# Side-chain swaps in a minibinder against a response regulator receiver protein

The target was a response regulator receiver protein from Cyanophyceae.

Target sequence: MREPNKTPLIVVEDSDEDFEVLQLFMEDMAVANPIYRFTTGDKALDFLYRGQYKSAETATWPSMILLDLNLPGTDGREVLERLKQDEQFREIPIVIFTTNSDPRDIKFCYRKGANGYLIKPVRTEQFEKAVQAFVDYWLNTNTPPEWVELTGIE

Starting binder sequence: MNPRGRKLARDVAQARRTEDIELAIKVLAKSKRFAEQTDSPEDRRDYQSLYRQAKAVILMLIRKARNQ

All structures and binding changes came from a model's predictions for each variant, not from measurement.

## 1. I25T and A29G

Introducing I25T and A29G into the binder's second helix decreased its predicted affinity. I25 had rested against target E17, V21 and T124, but the smaller, more polar threonine no longer reached T124. A29 had fitted against target D16, E17 and E20, whereas glycine only grazed E17. The binder also shifted on the target. Neither swap could be blamed alone, and the starting design remained the parent for the next swap.

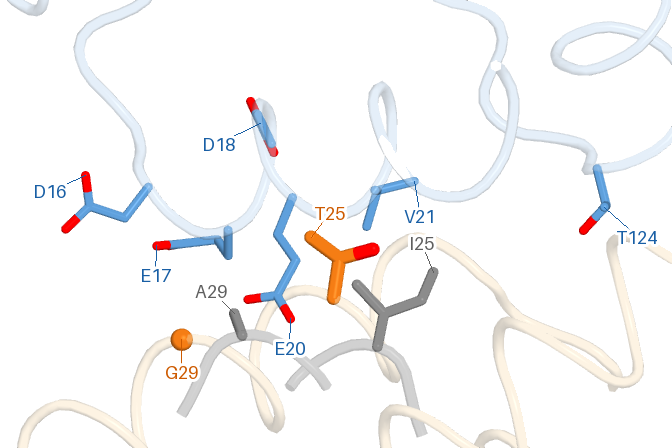
I25T and A29G are shown with target D16, E17, D18, E20, V21 and T124, with old side chains gray, new ones orange and target residues blue. Each close-up shows one of several predicted models, with close polar atoms joined by dashes; the text follows the consensus of the predictions, so the two can differ.

## 2. I62R

Relative to the parent, I62R was predicted to bind worse. In the third helix, I62 had lain against target F25, T124 and E125. Arginine still touched F25 and formed salt bridges with target D28 and E128, but binder L28 and L59 lost target L24, and binder A65 lost E125. The ion pairs, and a new contact between binder I58 and L24, apparently did not repay the lost packing. The swap was dropped.

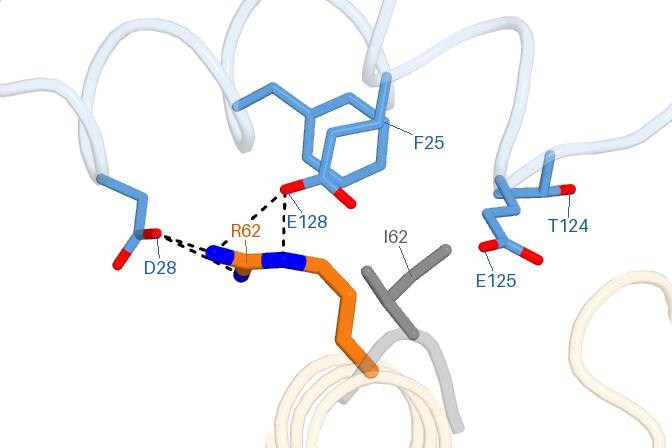
I62R is shown with target F25, D28, T124, E125 and E128.

## 3. K32M

Against the parent, K32M won on predicted binding. The second-helix lysine had made a salt bridge with target E20 and a hydrogen bond to target Q23. Methionine gave up both but stayed against E20, while binder I58 gained contact with target L24. An uncharged chain may have covered this spot at a lower cost in shed water. K32M was carried forward.

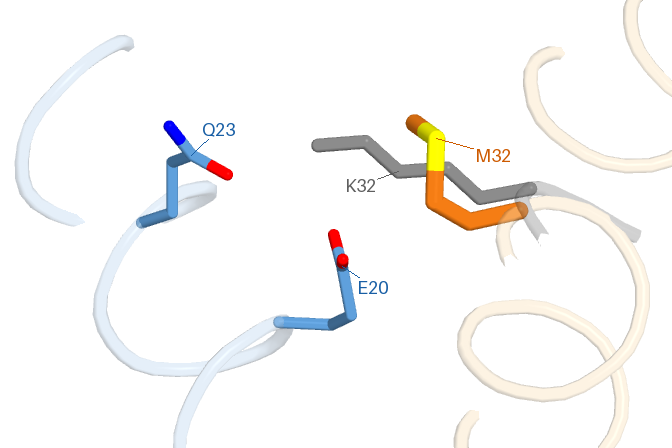
K32M is shown with target E20 and Q23.

## 4. Y51H

With Y51H in place, the binder was expected to bind better. Tyrosine and histidine at this third-helix position each formed a hydrogen bond to target E20, as suits a donor beside a carboxylate, so the contacts did not explain the gain. This design became the parent.

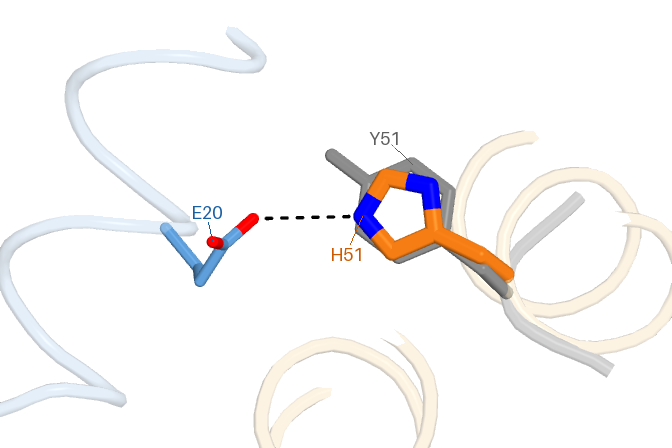
Y51H is shown with target E20.

## 5. R66I

Upon the R66I swap, the complex was predicted to form less readily. R66, in the third helix, had formed a salt bridge with target E128. Isoleucine, shorter and uncharged, found no lasting partner, which suggested that the ion pair had been useful. The parent kept R66.

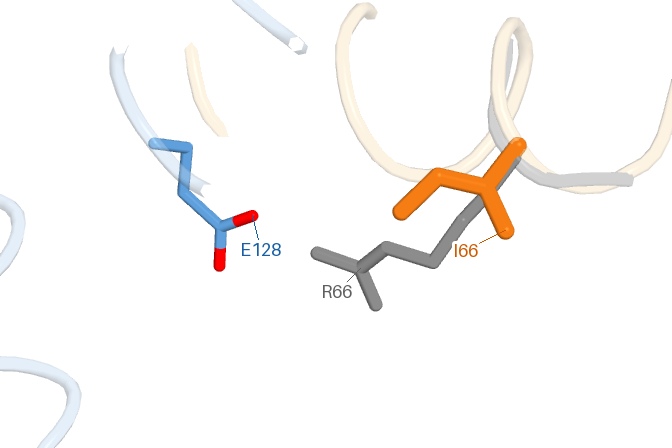
R66I is shown with target E128.

## 6. L28A

The L28A design was predicted to bind far less avidly than the parent. From the second helix, leucine had spanned target E20, V21 and L24. Alanine reached only E20, and binder M32 lost its own contact with that residue. Uncovering the target's nonpolar V21 and L24 probably caused much of the loss, and L28 was retained.

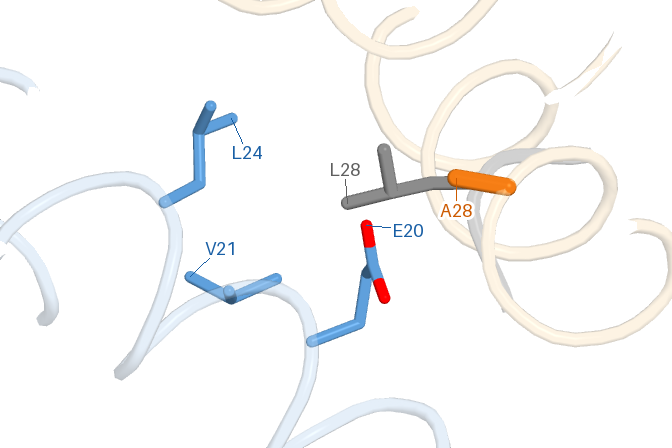
L28A is shown with target E20, V21 and L24.

## 7. I25G

Introducing I25G sharply decreased the binder's computed affinity. Isoleucine had bridged target E17, V21 and T124, and with glycine the binder could not be placed reliably. Glycine removes the side chain and tends to loosen a helix, and either effect could have mattered. The swap was discarded.

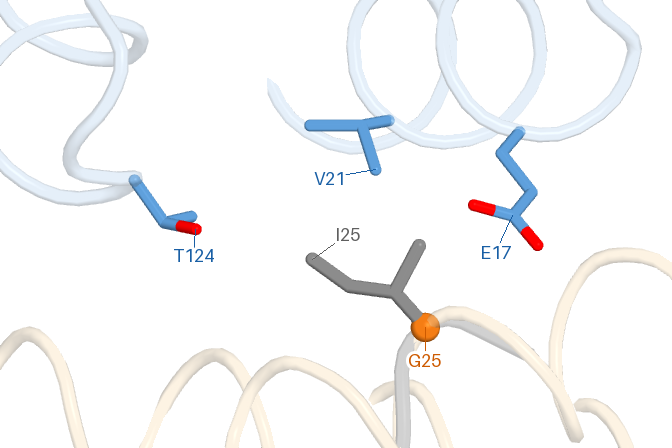
I25G is laid onto the parent's pose beside target E17, V21 and T124.

## 8. I25S

Relative to the parent, I25S was expected to bind far worse. Again no dependable arrangement of the complex emerged. Together with glycine, the small, polar serine suggested that this position needed nonpolar bulk against target V21 and T124. The milder loss in the earlier threonine design fitted that reading. I25 stayed.

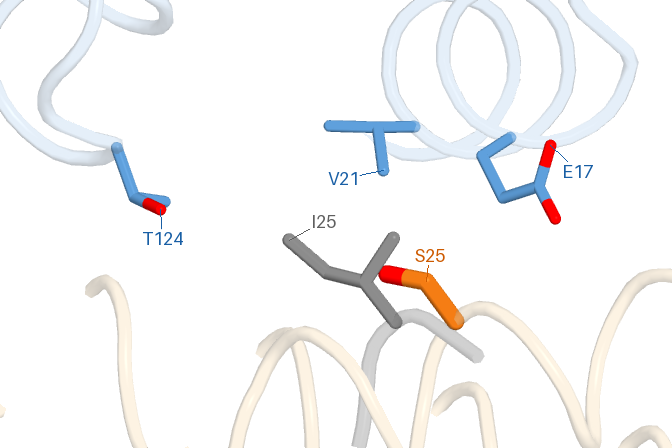
I25S is shown with target E17, V21 and T124.

## 9. A29Q

Against the parent, A29Q lost heavily on predicted binding. The alanine methyl group had sat against target D16 and E17, and the glutamine design had no trustworthy placement. The longer side chain may have lacked room where the second helix approached the target. A29 was kept.

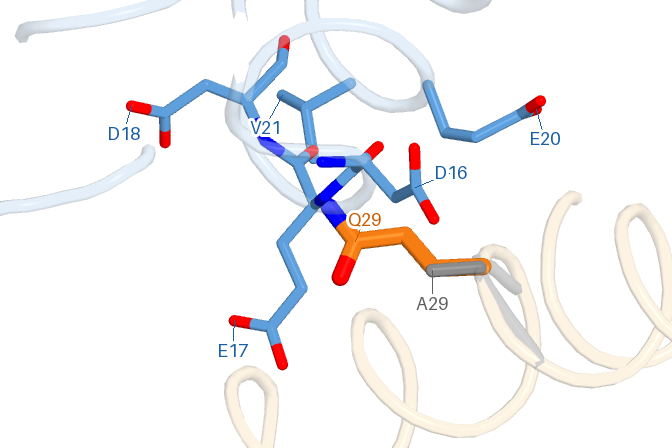
A29Q is laid onto the parent's pose beside target D16, E17, D18, E20 and V21.

## 10. I58Y

With I58Y in place, the binder was predicted to bind much worse. In the third helix, I58 had touched target L24, and tyrosine extended to F25 and T124 as well. However, binder I25 lost target T124, binder L28 lost target V21, and binder L59 lost target L24. Binder R33 also came near the like-charged target R37. The ring seemed to gain contacts at its neighbors' expense, and the parent stood.

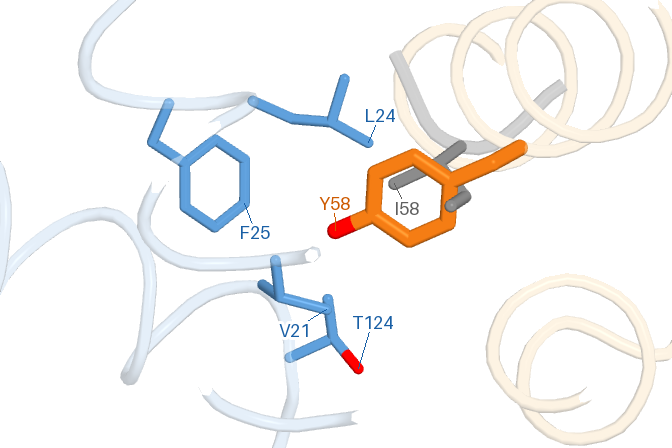
I58Y is shown with target V21, L24, F25 and T124.

## 11. I62V

Upon the I62V swap, the modelled complex formed more readily. Valine kept the contacts with target F25 and E125 and exchanged T124 for E128. One carbon shorter but still branched and nonpolar, it may have fitted more comfortably, without the disruption seen with arginine. I62V joined K32M and Y51H in the parent.

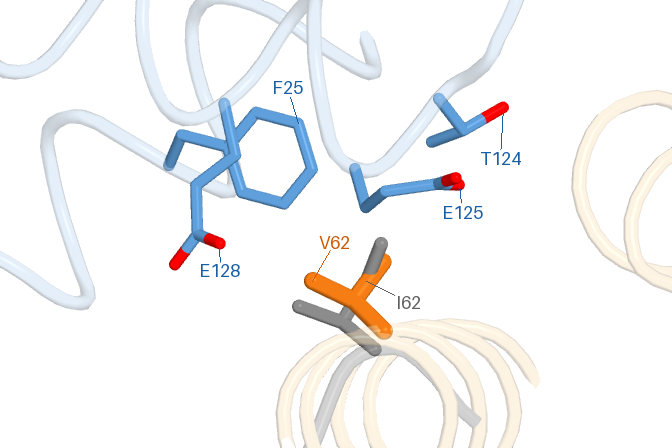
I62V is shown with target F25, T124, E125 and E128.

## 12. G5A and Q37E

The design with G5A and Q37E was expected to bind about as well as the parent. Neither position, in the first and second helices respectively, held a steady target contact before or after. The salt bridge from binder R33 to target D16 disappeared without evident net cost. Neither swap was kept.

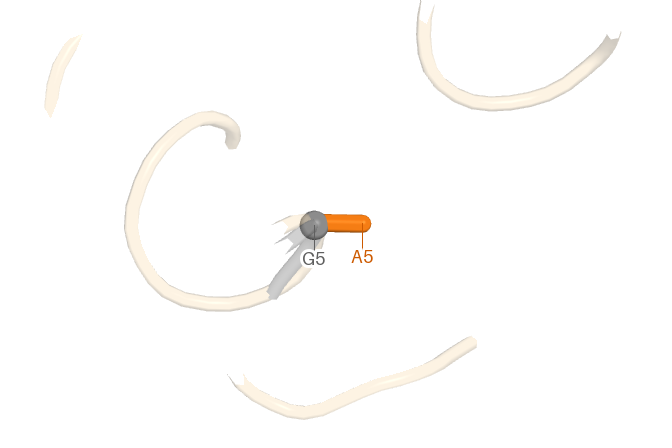
G5A is shown, with no target residue close enough to be drawn.

## 13. E42Q

Introducing E42Q left the predicted affinity about unchanged. This third-helix position made no lasting contact with the target as either acid or amide, which probably explained why its charge mattered little. The parent kept E42.

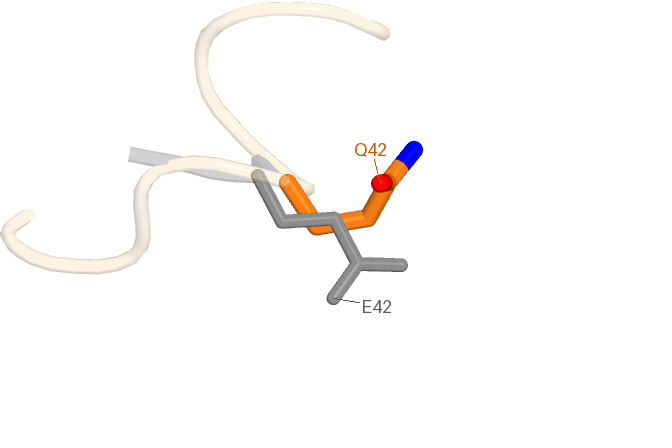
E42Q is shown, with no target residue near enough to appear.

## 14. I21V and A56P

Relative to the parent, the design with I21V and A56P was predicted to bind better. Valine in the binder's second helix touched target T124 as isoleucine had, while position 56 in the third helix had no steady target contact in either form. Binder R66 gained contact with target E125, binder L28 lost target V21, and binder R33 approached the positive target R37.

Proline can bend or break a helix and might have adjusted the fit, but the contacts gave no clear explanation and neither swap was tested alone. Both were carried forward.

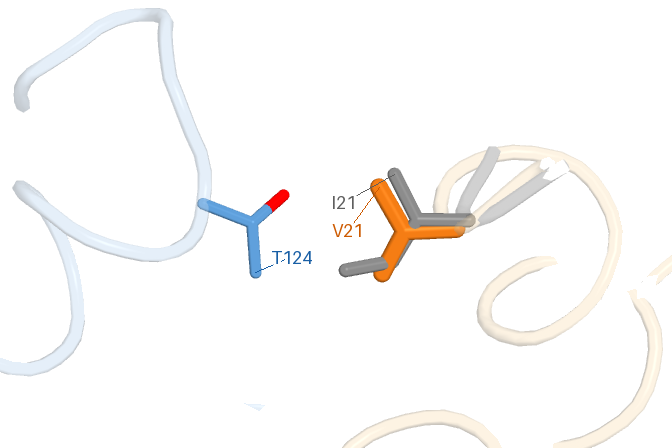
I21V is shown with target T124.

## 15. I25R and R63Y

Against the parent, I25R with R63Y lost by a wide margin on computed binding. The first swap put a long, charged chain where isoleucine had met target E17, V21 and T124. The second removed a third-helix salt bridge to target D28. The binder could no longer be positioned with confidence. Earlier losses at position 25 made I25R a suspect, though its share could not be separated, and both swaps were dropped.

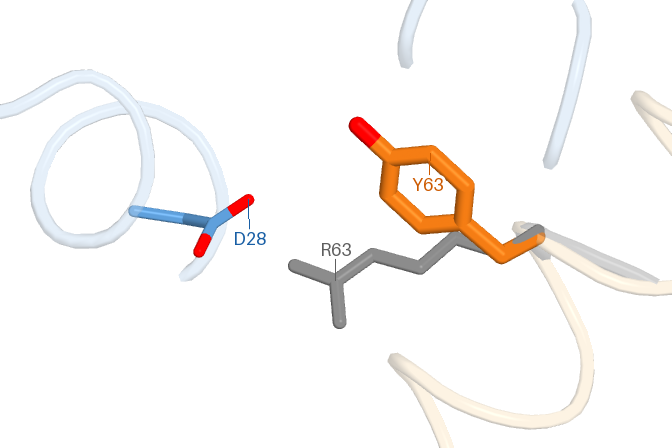
R63Y is laid onto the parent's pose beside target D28.

## 16. K26Y

With K26Y in place, the binder was expected to bind about the same. Lysine and tyrosine alike only brushed target E17 from the second helix, and binder R66 lost its contact with target E125 without apparent penalty. The swap was not adopted.

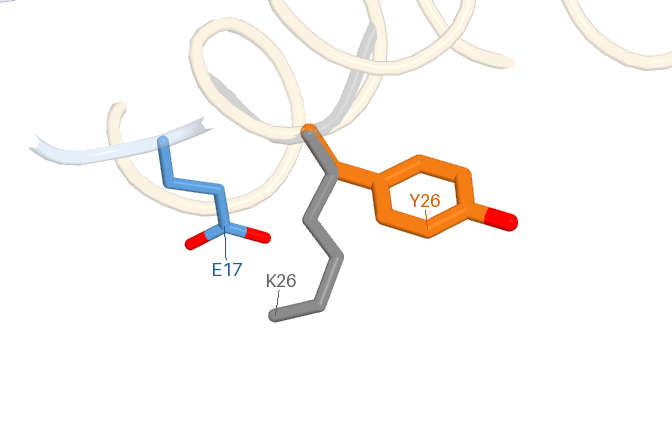
K26Y is shown with target E17.

## 17. K26I

Upon the K26I swap, the complex was predicted to form about as readily as before. Isoleucine, too, scarcely reached target E17. Similar outcomes for charged, aromatic and aliphatic side chains suggested a tolerant position at the rim of the interface. The parent kept K26.

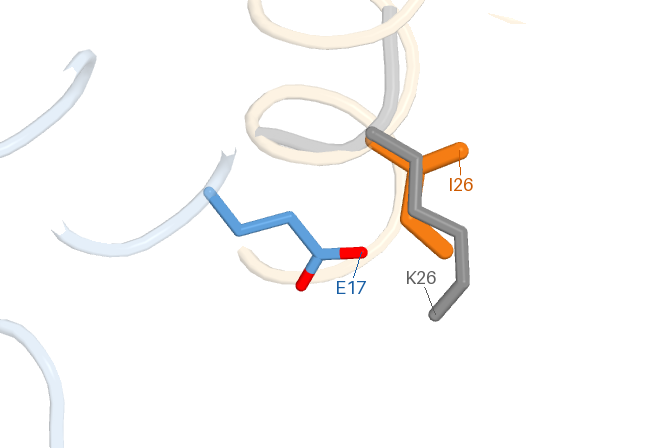
K26I is shown with target E17.

## The final design and the target's preferences

The best overall was design 14, which carried I21V, K32M, Y51H, A56P and I62V. It was predicted to bind far better than the start, with a confidently modelled interface.

Final binder sequence: MNPRGRKLARDVAQARRTEDVELAIKVLAKSMRFAEQTDSPEDRRDYQSLHRQAKPVILMLVRKARNQ

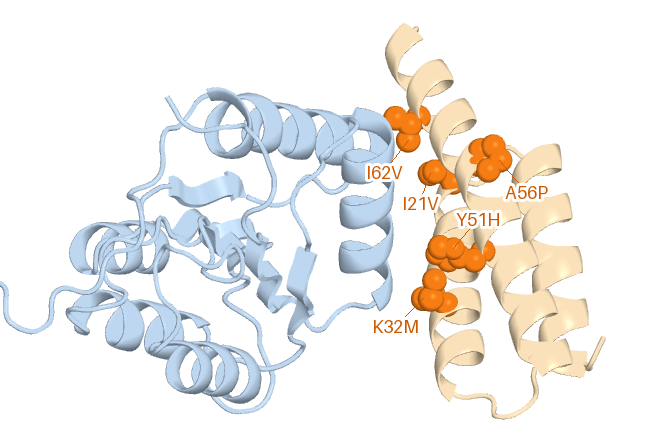
The whole final complex is shown with the target pale blue, the binder pale orange and the side chains that differ from the start as orange spheres.

The predictions favored aliphatic side chains from the binder's second and third helices over target V21, L24, F25 and T124. Binder I25 and L28 appeared to need their nonpolar bulk, while position 29 did best with a compact alanine against target D16 and E17. On the third helix, isoleucine suited position 58 and valine position 62, alongside L59.

Around this core, the favored binder placed M32 against target E20 and offered the same residue a hydrogen bond from H51. Binder R66 paired with target E128. Binder R33, K55 and R63 paired with target D16, E27 and D28 respectively, although none of these was swapped alone. Binder positions 5, 26, 37 and 42 tolerated the swaps tried.

The predictions argued against small or polar residues at binder position 25, trimming L28, glutamine at 29, tyrosine at 58, arginine at 62 and loss of the charge at 66. New contacts, even salt bridges, were not favored when they came with a broad loss of the existing nonpolar packing.